Substitutions in a helical minibinder against a metal-binding protein from Pleomorphomonas

The target is a metal-binding protein from the bacterium Pleomorphomonas, and the sequence used here may be one domain of it.

Target sequence: MKSHLLAIALLAASTSLAGAAGQTVDVVLNEGCMCCHEWIAHMQAAGYTVNASELDYDAITARKTQLGIPEDAASCHTAVVGGYAIEGHVPAALVDRLLAEKPDAVGLAAPGMPLGSPGMGADADAEPFDVLLIGKDGATRVFATVEPDRG

The binder is a 90-residue minibinder that meets the target through its first and fourth helices.

Starting design: NRRERRREFFLEYTPRSQRFFQYAKEGEPVVAEELEELYRLVKELPRGEDELLKERLERLLEKIAERGNISYEEAKRLQVILYAIWQRID

Here is the predicted structure of the unmutated complex.
């Protein structure tokens, strides 16, 4: 009985890591977005392959609209992975969870550029931030509340 | 409209954030005119739910002005605050 519980816990951890393996992230970002490149590195460290393209503001805005990302959820970069939109500095572990759960949704967003989020470095003043699930109707719900990297 | 206001804000302030990264990278003093533009932005921020953004921007600007330079981490914080303002434009 206890041995099976331990194996289940190990499988859960393995499942999270397996969710990242072999997946490609296609990301568009504005020129000059330094934290966008650091988020890309965060995703690569988690096992994703990232294809990055720099587009101008209007082209990225059009891409967000086409993907169904609400203006209130917008961030500095926009990605697609496994058919889901990933808007902004979403932690790789939540992308893993999204791909494992496969909800009927547009994707995830971390609005703005929260301090201590992946790609923003550690920040002693950082506060918890929400990652939103974007519904097909454009409505958003909290998917997770993230404890930031405070150093 | 809101989309146009967000675009105008982004296009005005993004080159400024890039210049602050350059100051940090090169170790050069921050140009006084650049600080004055950001102080003007602080004065124009509405009261209410954006009060924390205003306070963070003021504290950051005071540190930069006192030292006369900006670190890479501070340039990132500045960009974060500007994007948060952009995201909240009504």
């Amino acid at each position: 009985m206890k041995s099976h519980l331990l194996a289940i816990a190990l499988l859960a951890a393995s499942t999270s890591l397996a969710g990242a393996a072999g997946q490609t992230v296609d990301v568009v970002l504005n020129e000059g977005c330094m934290c966008c490149h650091e988020w890309i590195a965060h995703m690569q460290a988690a096992g994703y392959t990232v294809n990055a393209s720099e587009l101008d503001y209007d082209a990225i805005t059009a891409r967000k609209t086409q993907l169904g990302i609400p203006e209130d959820a917008a961030s500095c970069h926009t990605a697609v992975v496994g058919g889901y939109a990933i808007e902004g500095h979403v932690p790789a572990a939540l992308v893993d969870r999204l791909l494992a759960e496969k909800p009927d949704a547009v994707g995830l967003a971390a609005p703005g550029m929260p301090l201590g989020s992946p790609g923003m470095g550690a920040d002693a003043d950082a506060e918890p931030f929400d990652v939103l699930l974007i519904g097909k109707d454009g409505a958003t719900r909290v998917f997770a509340t993230v404890e930031p990297d405070r150093g | 409209n809101r989309r146009e206001r967000r675009r105008e804000f982004f296009l005005e302030y993004t080159p400024r954030s890039q210049r602050f990264f350059q100051y940090a990278k090169e170790g050069e003093p921050v140009v006084a005119e650049e600080l004055e533009e950001l102080y003007r932005l602080v004065k124009e921020l509405p009261r209410g739910e954006d009060e924390l953004l205003k306070e963070r921007l003021e504290r950051l600007l005071e540190k930069i002005a006192e030292r006369g330079n900006i670190s890479y981490e501070e340039a990132k914080r500045l960009q974060v605050i500007l994007y948060a303002i952009w995201q909240r434009i009504d």

The site has three parts. A cysteine-containing loop and the start of the helix after it supply N30, E31, G32, C33, M34, C35 and E38. An acidic region is formed by D58, E71 and D72, with Y57 beside it. Loop residues A74, S75, C76, G112, M113, M120, D123 and D125 complete the surface. In the starting design, helix 1 of the binder places R2, R3 and R7 against the acidic region, F10 against N30 and Y57, and F21 against M34. Helix 4 supplies Y72, K76, R77, V80, Y83, W86 and Q87. All structures and binding effects described here are computed, and however plausible they look, none has been measured. Each step starts from the template, the best design so far, and a substitution is carried forward only if the prediction improves.

Step 1 applies R6F + F21M + V80M to the starting design. The combination is predicted to impair binding severely. In the template, R6 sits at the edge of Y57, E71 and A74, F21 rests against M34, and V80 lies against M113 and M120. The variant gives no reliable placement on the target, so its new contacts cannot be read. R6F removes a positive charge near E71, which may contribute, but the three substitutions cannot be separated. The starting design remains the template.

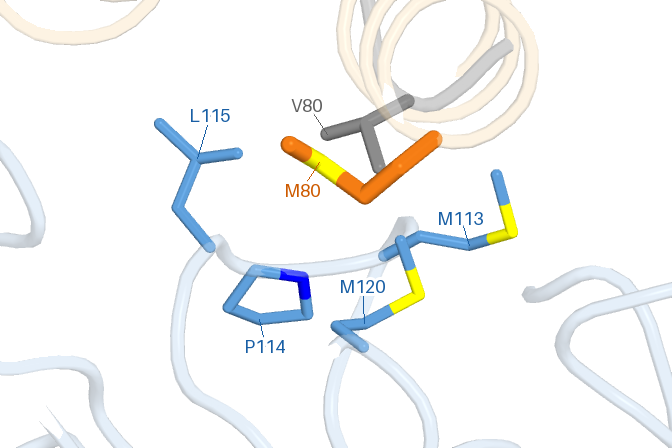
Close-up of V80M laid onto the earlier design's pose, near M113, P114, L115 and M120 of the target, with the old side chain in gray, the new one in orange and the target's residues in blue. The close-ups each come from a single predicted structure, whose polar contacts are dashed; only those that persist from model to model count as bonds in the text.

Step 2 tests F21W alone on helix 1. It is predicted to leave binding essentially unchanged. F21 touches M34, and W21 keeps that contact while reaching C35 as well. The binder shifts slightly: V80 loses M120, while R77 gains a salt bridge with D125. A likely reason for the neutral result is that one large aromatic side chain replaces another against the same methionine. The template is unchanged.

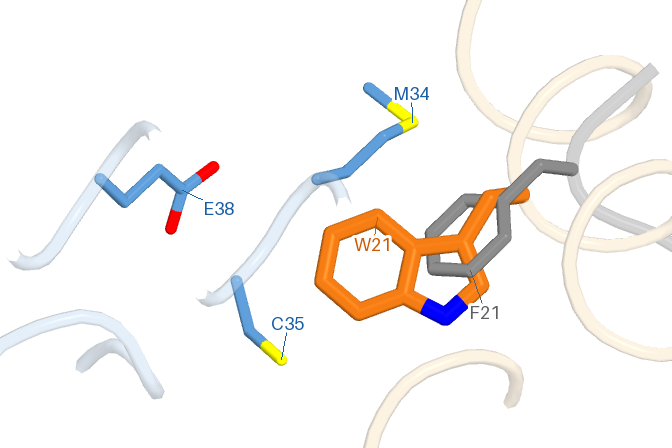
Close-up of F21W with M34, C35 and E38 of the target.

Step 3 tests Q87K near the end of helix 4. It is predicted to impair binding severely. The side chain of Q87 hydrogen-bonds to the backbone of D72; K87 has only loose contact with D72, A74, P111 and G112. The pose also shifts, and the salt bridges from R3 to E71 and from K76 to E38 disappear. Added positive charge near an acidic residue evidently does not compensate here, perhaps because the hydrogen bond of the neutral amide is lost. Q87 stays.

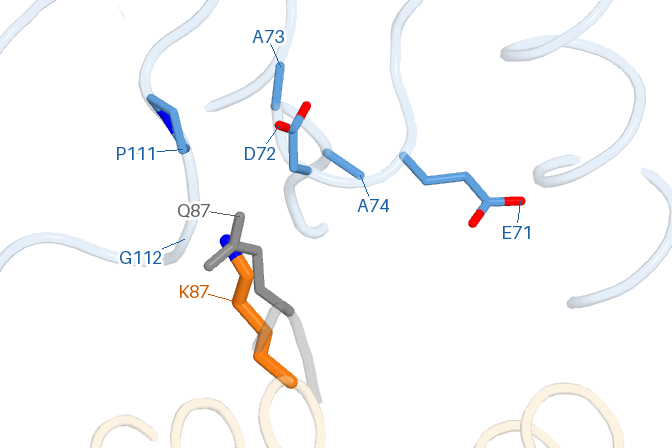
Close-up of Q87K with E71, D72, A73, A74, P111 and G112 of the target.

Step 4 tests R7I on helix 1. It is predicted to impair binding severely. R7 lies against Y57 and D58 and forms a salt bridge with D58. With I7 the model finds no dependable pose, so no replacement contacts can be described. The probable cause is that isoleucine carries no charge to pair with D58. The template keeps R7.

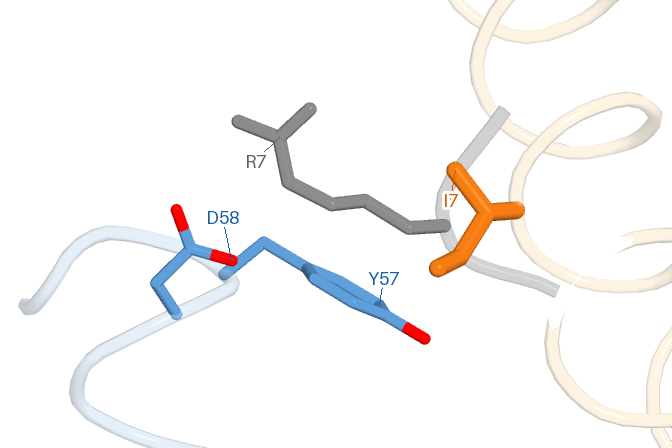
Close-up of R7I laid onto the earlier design's pose, with Y57 and D58 of the target.

Step 5 tests R7Y at the same position. This, too, is predicted to impair binding severely. Y7 still rests against Y57 but no longer engages D58. Elsewhere, Y83 gains contacts with S75 and G112, including a hydrogen bond to the backbone of S75, yet these do not rescue the prediction. The result again suggests that the charge at position 7 matters more than contact with Y57. R7 is retained.

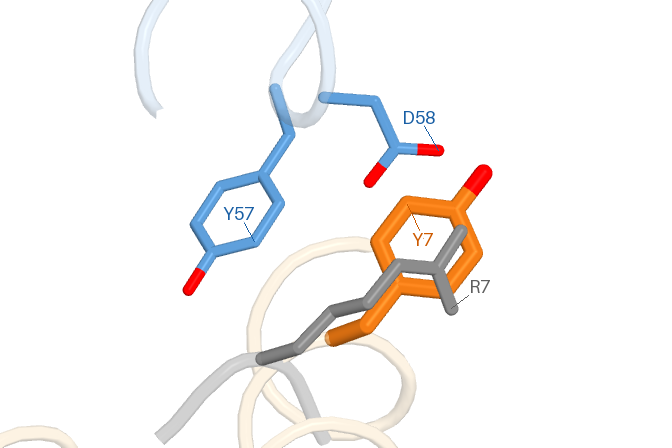
Close-up of R7Y with Y57 and D58 of the target.

Step 6 combines R6N + T14Y + R77Q, spanning both helices. The set is predicted to impair binding severely. In the template, R6 is near Y57, E71 and A74, T14 is at the margin of E31, and R77 forms a salt bridge with D123. No trustworthy pose is found for the variant. Two positive charges facing an acidic target are lost, which may be the main problem, although the set does not show which substitution is responsible. None is kept.

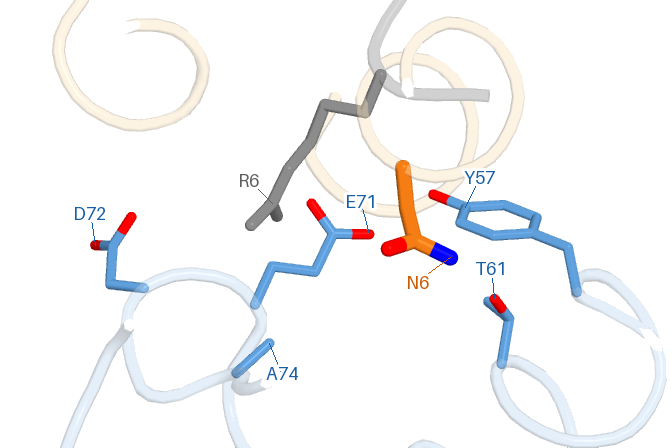
Close-up of R6N laid onto the earlier design's pose, with Y57, T61, E71, D72 and A74 of the target.

Step 7 tests R2N at the start of helix 1. It is predicted to leave binding about the same. R2 forms salt bridges with E71 and D72, whereas N2 has no lasting contact with the target. R77 gains a salt bridge with D125, and V80 again loses M120. The charge at position 2 may be partly redundant, since R3 also pairs with E71. The template still carries R2.

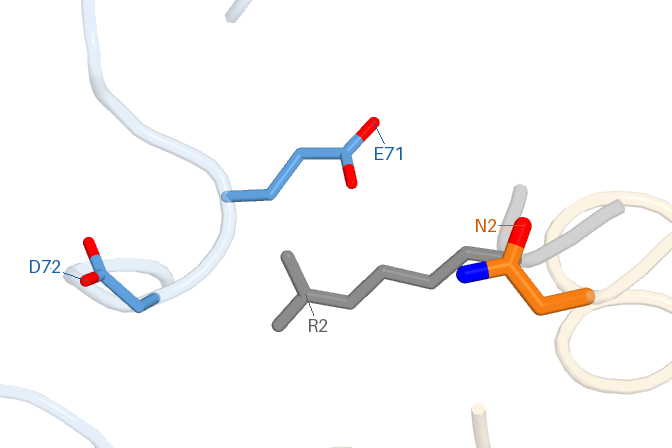
Close-up of R2N with E71 and D72 of the target.

Step 8 combines K76F + Q79Y on helix 4. The pair is predicted to impair binding severely. K76 forms a salt bridge with E38, hydrogen-bonds to the backbone of M120 and lies against that residue's side chain; Q79 sits loosely among G32, C33, M34, C35 and M113. The variant has no reliable pose. Phenylalanine cannot replace the charge that meets E38, a plausible cause, but the effect of Q79Y is not isolated. Both original residues stay.

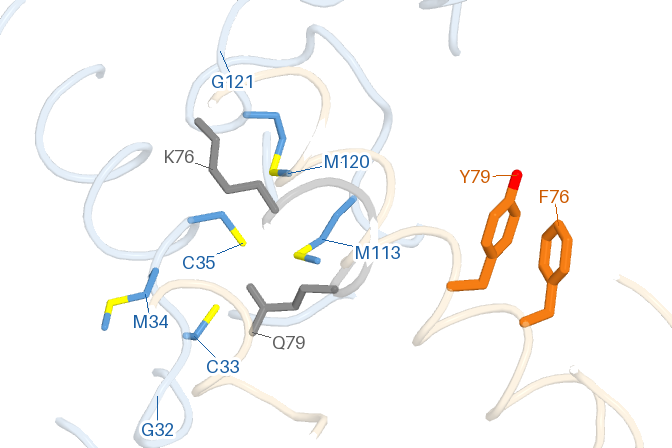
Close-up of K76F + Q79Y laid onto the earlier design's pose, with G32, C33, M34, C35, M113, M120 and G121 of the target.

Step 9 tests V80A on helix 4. It is predicted to improve binding clearly. V80 touches M113 and M120; A80 keeps M113 and gives up M120, while K76 gains contact with C35. The smaller side chain may let the helix sit better, and the M120 contact seems dispensable, as it also disappears in the neutral steps 2 and 7. V80A is carried forward, and the starting design with this substitution becomes the template.

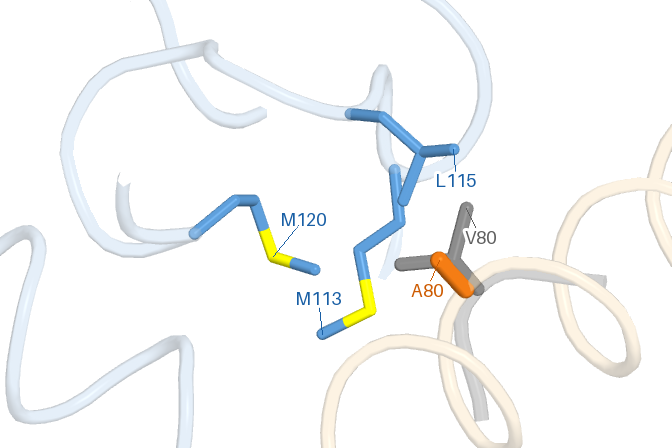
Close-up of V80A with M113, L115 and M120 of the target.

Step 10 returns to position 7 with R7M. It is predicted to impair binding, though less drastically than isoleucine or tyrosine did on the earlier template. M7 keeps contact with Y57 but loses D58 altogether. The neighbouring arginines rearrange: R6 now pairs with E71, while R3 loses E71 and R2 loses D72. A flexible, uncharged side chain apparently preserves the contact with Y57 without replacing the salt bridge. The template remains the V80A design.

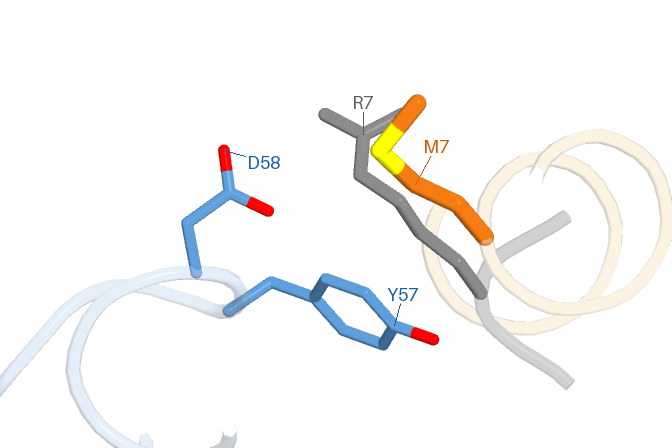
Close-up of R7M with Y57 and D58 of the target.

Step 11 combines T14Y + Q18R on helix 1 with Q79H on helix 4. The set is predicted to improve binding clearly. T14 is only at the margin of E31, but Y14 rests against N30 and hydrogen-bonds to the backbone of E31 and C33. Q18 hydrogen-bonds to the backbone of E31 and touches G32; R18 lies against E31 instead. H79 keeps the contact of Q79 with M113. The larger, polar tyrosine offers the most visible gain, but credit cannot be divided among the three. All are carried forward with V80A.

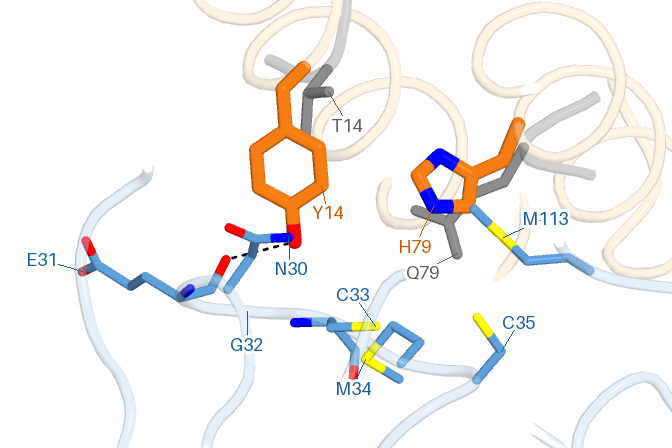
Close-up of Q79H + T14Y with N30, E31, G32, C33, M34, C35 and M113 of the target.

Step 12 combines F10D + H79W. The pair is predicted to impair binding severely. F10 rests against N30 and Y57, and H79 against M113; the variant has no dependable pose. Aspartate replaces a hydrophobic ring with a negative charge on a surface rich in acidic residues, a likely source of the loss, although H79W may contribute. The template is unchanged.

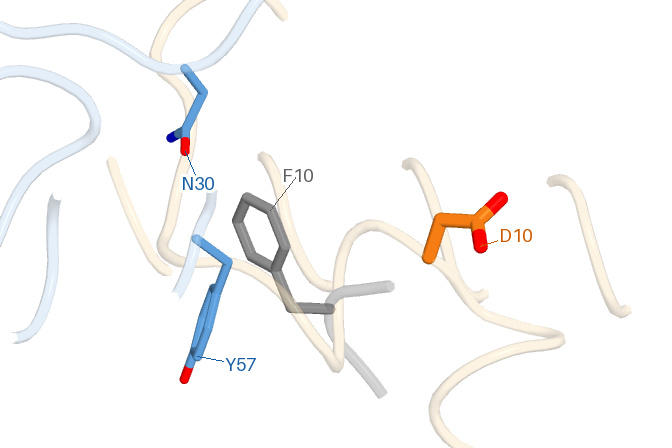
Close-up of F10D laid onto the earlier design's pose, with N30 and Y57 of the target.

Step 13 tests R2I. It is predicted to leave binding about the same. In this template R2 forms a salt bridge with E71, and I2 makes no lasting contact. As with R2N, losing the charge here costs little, perhaps because R6 also pairs with E71 in this template. R2 stays in place.

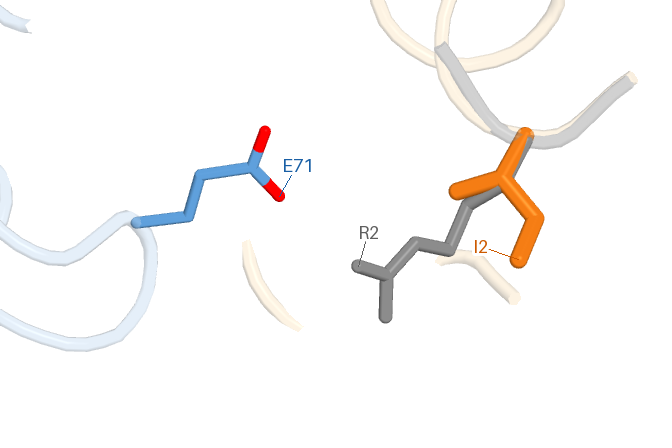
Close-up of R2I with E71 of the target.

Step 14 combines R3K + R7Q + Y14H, all on helix 1. The set is predicted to impair binding severely. R3 pairs with E71, R7 pairs with D58 and touches Y57, and Y14 contacts N30 and the backbone of E31 and C33. No reliable pose is found for the variant. R7Q removes the charge facing D58, in line with the other losses at position 7, but the shares of R3K and Y14H remain unknown. The template is retained.

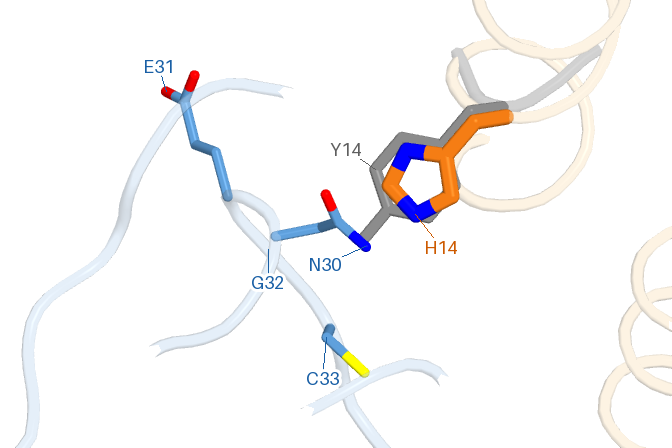
Close-up of Y14H laid onto the earlier design's pose, with N30, E31, G32 and C33 of the target.

Step 15 combines F21V on helix 1 with Y72T on helix 4. The pair is predicted to improve binding clearly. V21 keeps the contact with M34. Y72 hydrogen-bonds to E38, whereas T72 gives that up and touches M34. K25 and K76 also reach M34, and R18 gains a salt bridge with E31. Smaller side chains may allow a closer fit around the methionine, but the two effects are not separated. Both substitutions are carried forward.

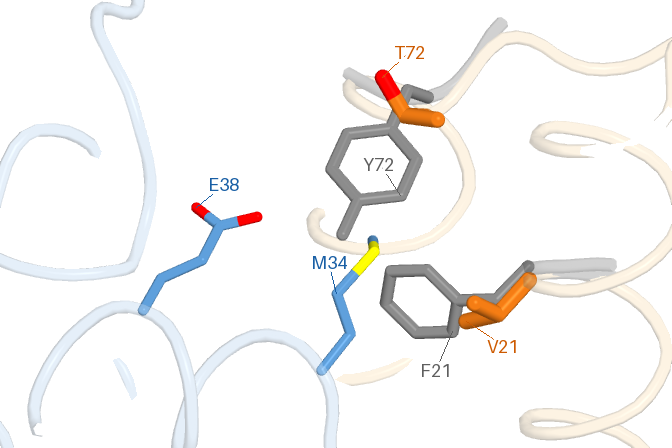
Close-up of Y72T + F21V with M34 and E38 of the target.

The design from step 15 is the overall best, and is predicted to bind far better than the starting design. It carries T14Y, Q18R, F21V, Y72T, Q79H and V80A.

Final design: NRRERRREFFLEYYPRSRRFVQYAKEGEPVVAEELEELYRLVKELPRGEDELLKERLERLLEKIAERGNISTEEAKRLHAILYAIWQRID

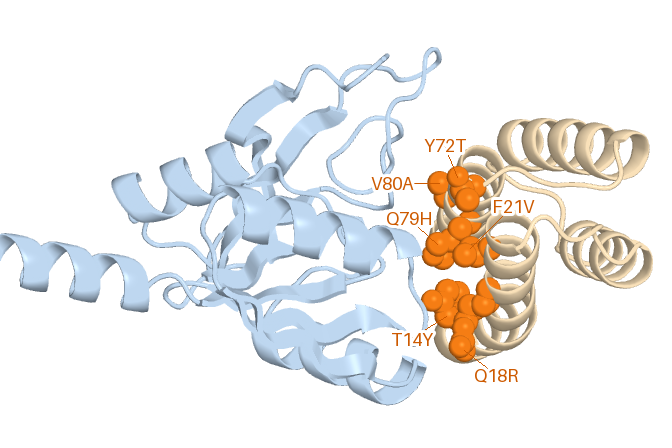
The whole final complex, with the target in pale blue, the binder in pale orange and the side chains that differ from the start as orange spheres.

Taken together, the predictions favor a binder that answers this target's acidic surface with well-placed positive charge. The firmest case is position 7, where an arginine faces D58 and rests against Y57: isoleucine, tyrosine and methionine each impair the prediction alone, and glutamine appears in a set that fails. Not every arginine matters equally, since R2 can become asparagine or isoleucine with little change. K76 and R77 pair with E38 and with D123 and D125, and are best kept, although their replacements were tried only in combinations.

Around the cysteine-containing loop, the predictions favor a tyrosine at position 14 and an arginine at 18, with the caveat that they arrived together with Q79H. Near M34, position 21 needs a hydrophobic side chain: tryptophan is neutral, and valine belongs to a favorable pair with threonine at 72. On helix 4, a small alanine at 80 is favored in its own right, and glutamine at 87 should keep its hydrogen bond to the target's backbone, because lysine fails there. F10, against N30 and Y57, is probably best left aromatic. Y83 and W86 contact the target in the final model but were never varied, so their importance is untested. The changes to avoid are the loss of charge opposite D58 and, more tentatively, a negative charge at position 10 or a larger aromatic ring at 79.